# A helical minibinder against archaeal rRNA methyltransferase E

A phenylalanine projecting from a helix lay at the heart of the site on the target, an archaeal ribosomal RNA large subunit methyltransferase E. Nothing was tested at the bench: the structures and all effects on binding came from a model.

Target sequence: MSWIQRRRSEAYYKRAKEEGFRSRAVYKLKQMDEKFFIIKRGMRILDLGASPGGWSQYSSMVNEEGLKVALDMIPMRNIDNVYFIKGDIFEKDIWSRVLKLSPDGFDLVLSDILMHTSGDRSRDQANSYFIAKRVLEICEHVLDRDGKALVKSLQGDLTDELRAEFKKHFRRVFLTKPPSSLPRSSEVYILGEHYSDR

Starting binder, 86 residues: QESEDEESRRRRRRRILRAALQVLKESAKSAKSSGEPSSRERRYLRYYARELLEFARRNPDFPRLLARIRNAISDLLDAFRRLRRR

The binder's second helix laid Tyr44, Tyr47 and Tyr48 across target Phe90 and Phe130, with salt bridges on either side. Its first helix reached target Arg123, Asp157, Leu158 and Glu161. Each mutant was made from, and compared with, the incumbent, meaning the best design so far.

## 1. Tyr44→Ala/Arg58→Val

Tyr44→Ala/Arg58→Val, both in the second helix, was predicted to be deleterious. Alanine still touched target Phe90 but lost the tyrosine's packing against Met115 and hydrogen bond to Asn127. Valine removed a positive charge near target Lys133, though any relief was apparently outweighed.

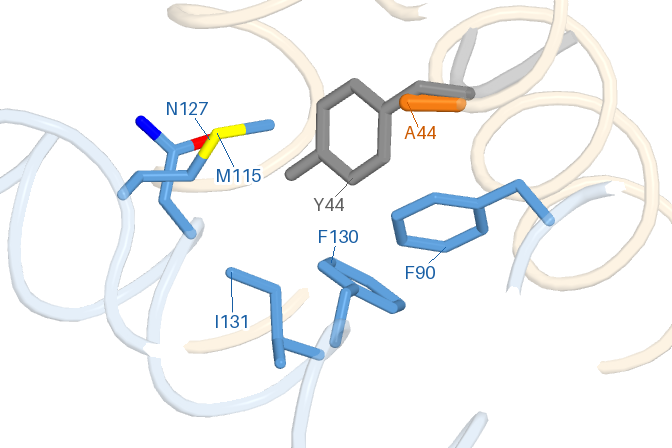
Tyr44→Ala, with the old side chain gray, the new one orange, and target residues including Phe90, Met115 and Asn127 blue. Here and below, any dashes link polar atoms that lie close in one sampled model; the text follows the consensus of the predictions, so the two can differ.

## 2. Glu26→Tyr/Glu51→Val

With Glu26→Tyr/Glu51→Val, the design was predicted to bind more weakly. Glu26, in the first helix, had paired with target Arg123, while Glu51, in the second, had paired with target Lys133 and leaned on Phe130. Neither replacement could form a salt bridge, but the model found no reliable pose to show what mattered.

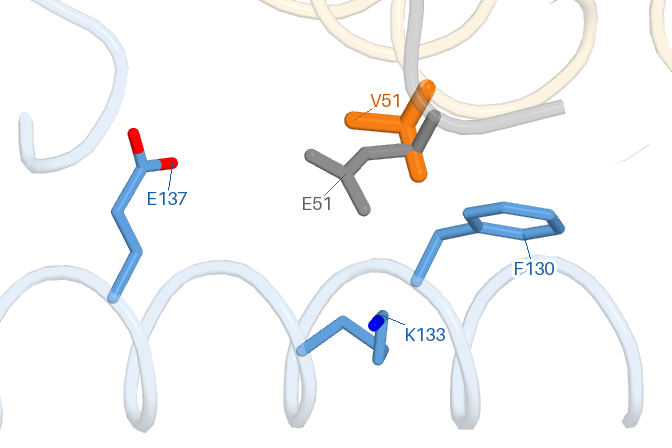
Glu51→Val beside target Phe130, Lys133 and Glu137.

## 3. Val23→Ala/Tyr48→Trp

Val23→Ala/Tyr48→Trp was predicted to be very harmful. Val23 had rested against target Arg123, and Tyr48 against target Phe130. The mutant's placement was uncertain, so lost packing from the small alanine and crowding from the broad indole remained conjectures.

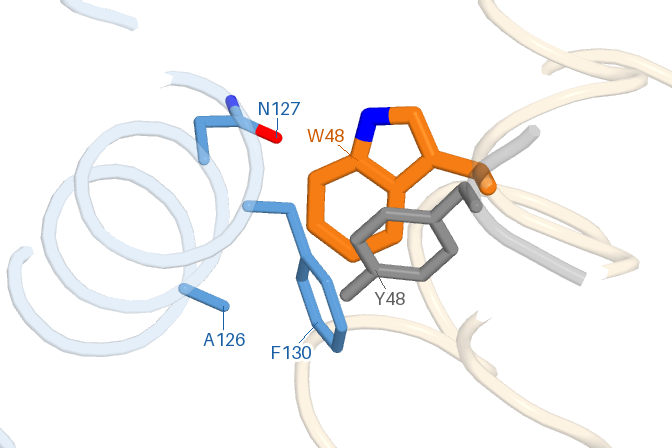
Tyr48→Trp beside target Ala126, Asn127 and Phe130.

## 4. Val23→Gly/Tyr47→Glu

Much weaker binding was predicted for Val23→Gly/Tyr47→Glu. Tyr47 had lain among target Phe90, Phe130 and Arg134, hydrogen bonding to the backbone there. No dependable pose emerged, but a carboxylate probably suited those rings poorly, and glycine may have loosened the first helix.

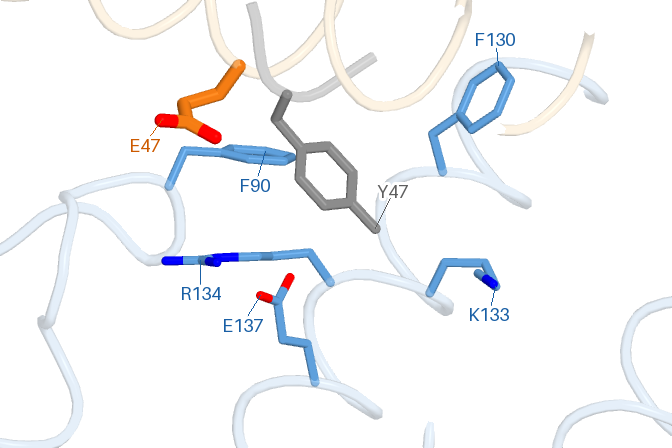
Tyr47→Glu among target Phe90, Phe130 and Arg134.

## 5. Arg15→Tyr/Glu26→Ile

The first-helix swaps Arg15→Tyr/Glu26→Ile were predicted to be strongly deleterious. They put uncharged side chains in place of the salt-bridge partners of target Asp157 and Arg123. The model could not place this mutant with confidence, leaving the size of the drop unexplained.

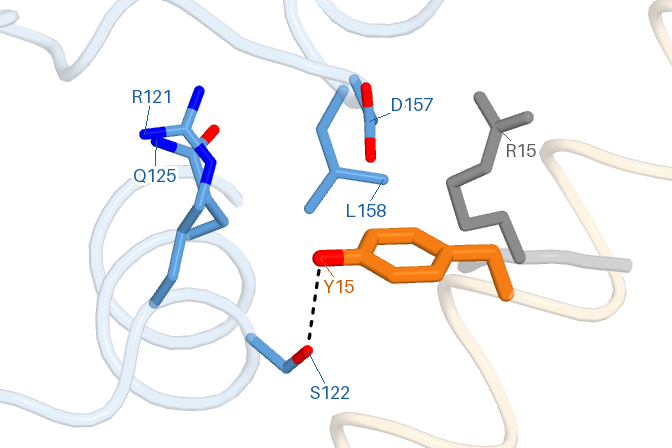
Arg15→Tyr near target Gln125, Asp157 and Leu158.

## 6. Arg13→Lys/Phe55→Asn

Arg13→Lys/Phe55→Asn was predicted to be harmful. Arg13, in the first helix, had only grazed target Glu161, and Phe55, in the second, had brushed target Tyr129 and Glu161. Such marginal contacts did not explain the result, and the new pose was unreliable.

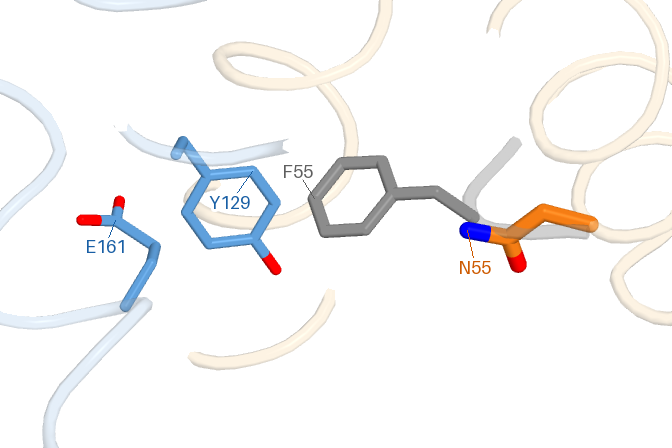
Phe55→Asn near target Tyr129 and Glu161.

## 7. Arg12→Lys/Tyr47→Met

The Arg12→Lys/Tyr47→Met mutant was predicted to bind more weakly. Lysine kept the charge in the first helix but lost the salt bridge to target Glu161. Methionine held on to target Phe90 alone, giving up the tyrosine's packing and backbone hydrogen bonds at Phe130 and Arg134. Either loss could have contributed.

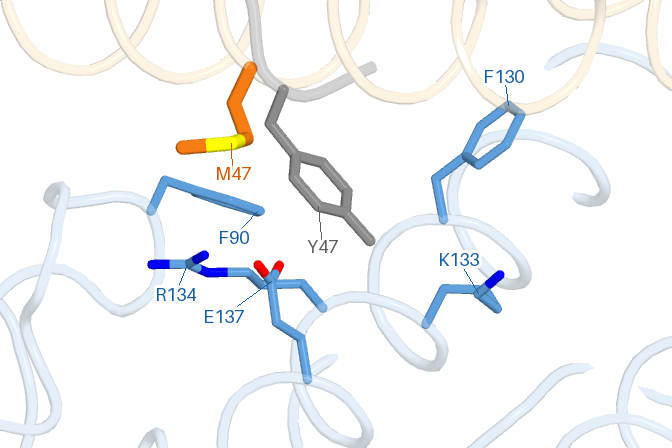
Tyr47→Met among target Phe90, Phe130 and Arg134.

## 8. Tyr48→Arg/Arg50→Lys

Tyr48→Arg/Arg50→Lys was predicted to be deleterious. These second-helix positions had covered target Phe130 and paired with target Glu137, respectively. Burying a charge against the ring may have been costly, although there was no trustworthy pose to check.

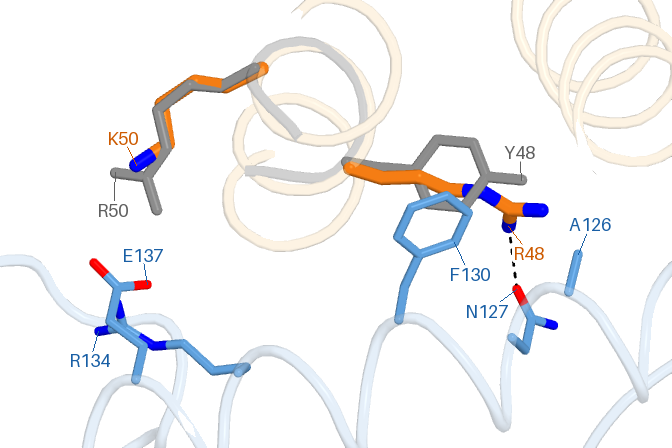
Tyr48→Arg/Arg50→Lys facing target Phe130, Arg134 and Glu137.

## 9. Glu26→Ala/Arg43→Glu

The model predicted weaker binding for Glu26→Ala/Arg43→Glu. Arg43, in the second helix, had touched target Phe90 and formed a salt bridge with Asp88, which a glutamate would plausibly repel. Alanine also removed the charge facing target Arg123, and the mutant's pose stayed unresolved.

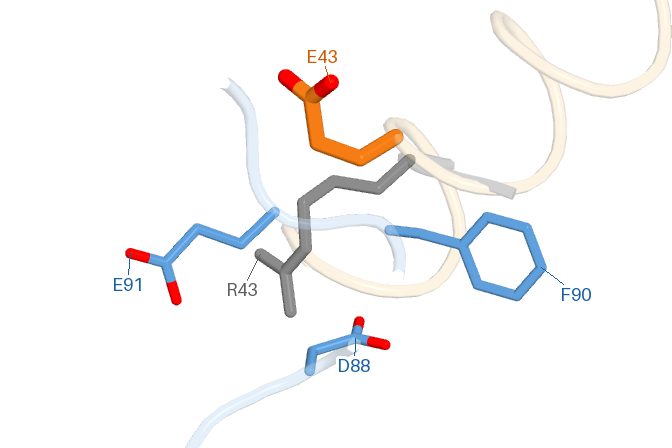
Arg43→Glu beside target Asp88, Phe90 and Glu91.

## 10. Ala20→Trp/Tyr47→Arg

Ala20→Trp/Tyr47→Arg was predicted to be harmful. Tryptophan reached from the first helix to target Tyr129. Arginine kept the tyrosine's packing partners and paired with target Glu137, but lost the backbone hydrogen bonds and sat near the target's positive Arg134. Binder Arg43 and Tyr44 also lost their polar links to target Asp88 and Asn127, suggesting that the new contacts displaced better ones.

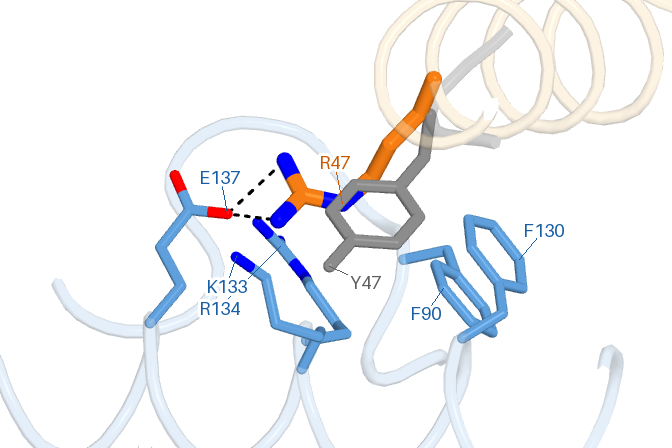
Tyr47→Arg among target Phe90, Phe130, Arg134 and Glu137.

## 11. Ile16→Leu/Arg40→Ser

Ile16→Leu/Arg40→Ser was predicted to be beneficial, and the mutant replaced the starting design as incumbent. In the first helix, leucine stayed against target Leu158 and traded Glu161 for Ala126, a more natural partner for a hydrocarbon. In the second, serine kept contact with target Met73 and added a hydrogen bond to Asp88. Either swap could have helped, although binder Tyr47 lost its hydrogen bond to the backbone of target Phe130.

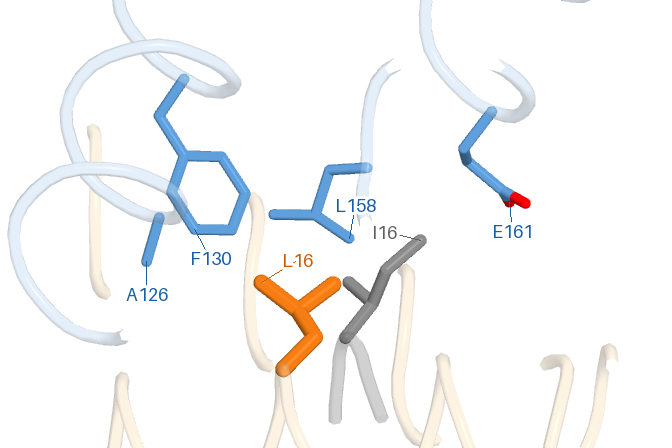
Ile16→Leu among target Ala126, Phe130, Leu158 and Glu161.

## 12. Glu26→Ala/Arg43→Leu

Against the new incumbent, Glu26→Ala/Arg43→Leu was predicted to bind more weakly. Alanine still touched target Arg123 and leucine target Asp88, but the salt bridges were gone, as was Arg43's contact with target Phe90. As in mutant 9, the two swaps' effects could not be separated.

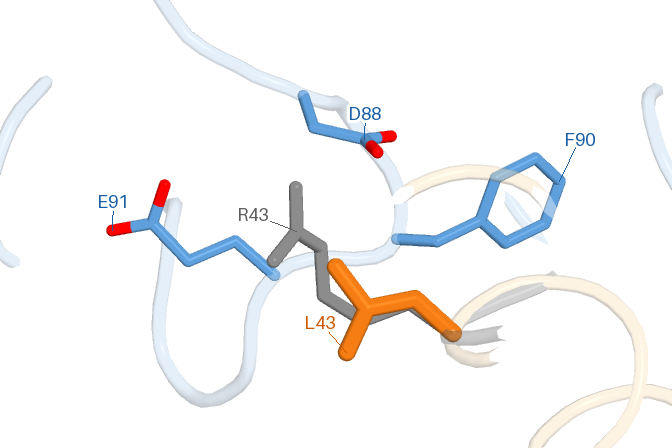
Arg43→Leu beside target Asp88, Phe90 and Glu91.

## 13. Glu26→Arg/Leu52→Met

Glu26→Arg/Leu52→Met was predicted to be deleterious. Where glutamate had paired with target Arg123, arginine found no lasting partner, perhaps because the like charges repelled. Methionine, in the second helix, met target Phe130 as leucine had, while binder Ser40 lost touch with target Met73.

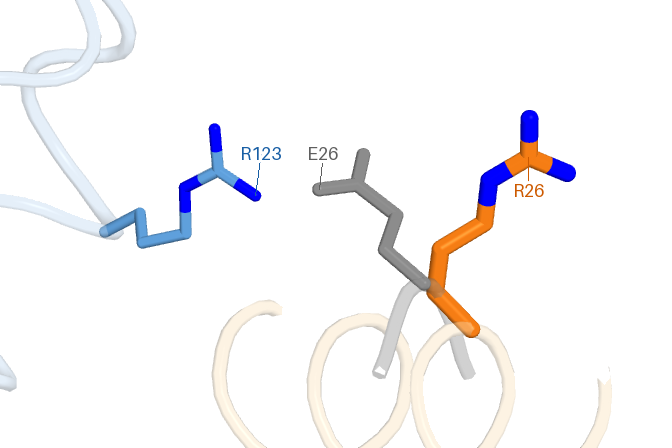
Glu26→Arg near target Arg123.

## 14. Glu26→Ala/Tyr48→Met

With Glu26→Ala/Tyr48→Met, the design was predicted to bind far more tightly, and it became the incumbent. Alanine exchanged the salt bridge to target Arg123 for simple packing, and flexible, nonpolar methionine may have fitted target Phe130 better than a rigid ring. Binder Leu16 shifted from target Ala126 to Tyr129, and binder Arg12 paired with target Glu161 as binder Arg15 lost its bridge to Asp157. Ala26 had also appeared in mutants 9 and 12, which pointed toward methionine as the source of the gain, but neither swap was tried alone.

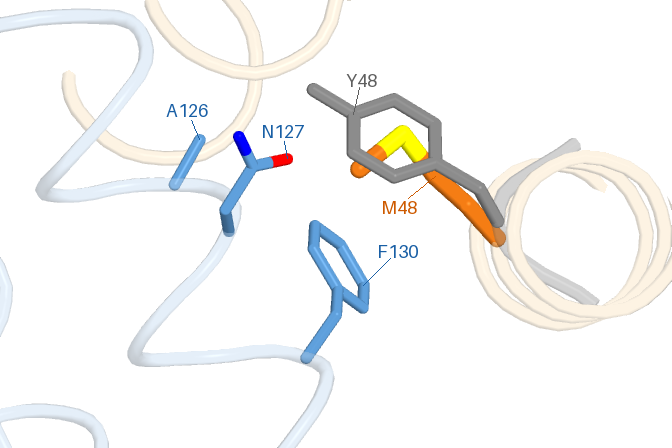
Tyr48→Met beside target Ala126, Asn127 and Phe130.

## 15. Ser27→Thr/Ser74→Asp

Ser27→Thr/Ser74→Asp, in the binder's first and third helices, was predicted to be harmful. Neither position engaged the target consistently before or after, so the contacts offered no explanation.

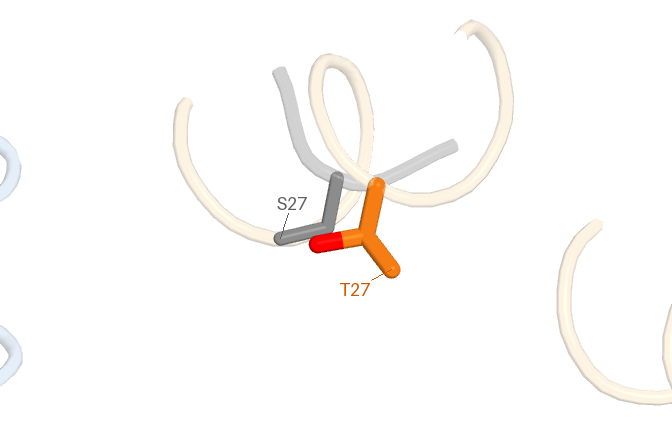
Ser27→Thr, with no target residue near enough to draw.

## 16. Ala20→Tyr/Leu52→Met

Far weaker binding was predicted for Ala20→Tyr/Leu52→Met. Both original residues had touched target Phe130. Tyrosine still did, but methionine did not, and binder Leu16 and Glu51 also came off the ring, while Val23 left target Arg123. The bulky tyrosine may have wedged the surfaces apart.

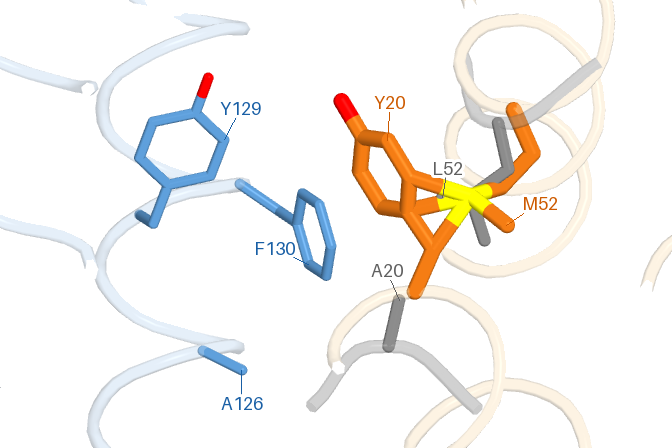
Ala20→Tyr/Leu52→Met beside target Ala126, Tyr129 and Phe130.

## What the target wants from a binder

The best design was mutant 14, carrying Ile16→Leu/Glu26→Ala/Arg40→Ser/Tyr48→Met. It was predicted to bind far more tightly than the start, with a confidently modelled interface.

Final sequence: QESEDEESRRRRRRRLLRAALQVLKASAKSAKSSGEPSSSERRYLRYMARELLEFARRNPDFPRLLARIRNAISDLLDAFRRLRRR

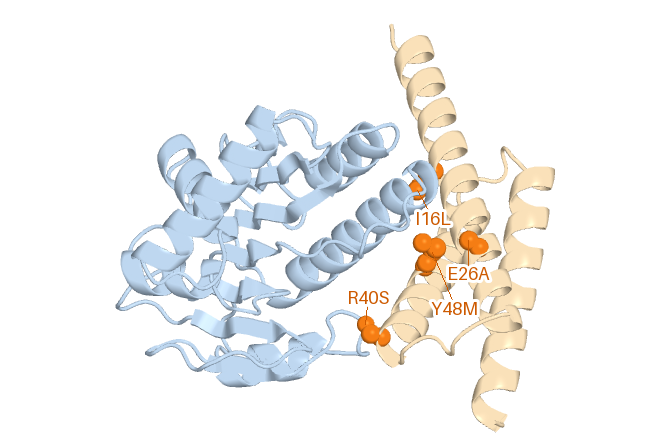
The final complex, with the target pale blue, the binder pale orange and the changed side chains as orange spheres.

The predictions favored a snug, largely nonpolar collar around target Phe130, built from binder Leu16, a small Ala20, a flexible Met48 and Leu52. They also favored tyrosines at binder positions 44 and 47, whose rings spanned target Phe90 and Phe130 and which hydrogen bonded to Asn127 and the Arg134 backbone.

At the rim, the favored binder offered Ser40 and Arg43 to target Asp88, and paired its Arg12, Arg50 and Glu51 with target Glu161, Glu137 and Lys133. Binder Arg15 met the backbone of target Asp157, while small, nonpolar Val23 and Ala26 sufficed against target Arg123.

Because the swaps came in pairs, warnings about single positions remained inferences. The predictions disfavored designs that replaced binder Tyr44 or Tyr47, put a large ring at 20, shrank Val23, removed the positive charge at 43, or placed tryptophan or arginine at 48.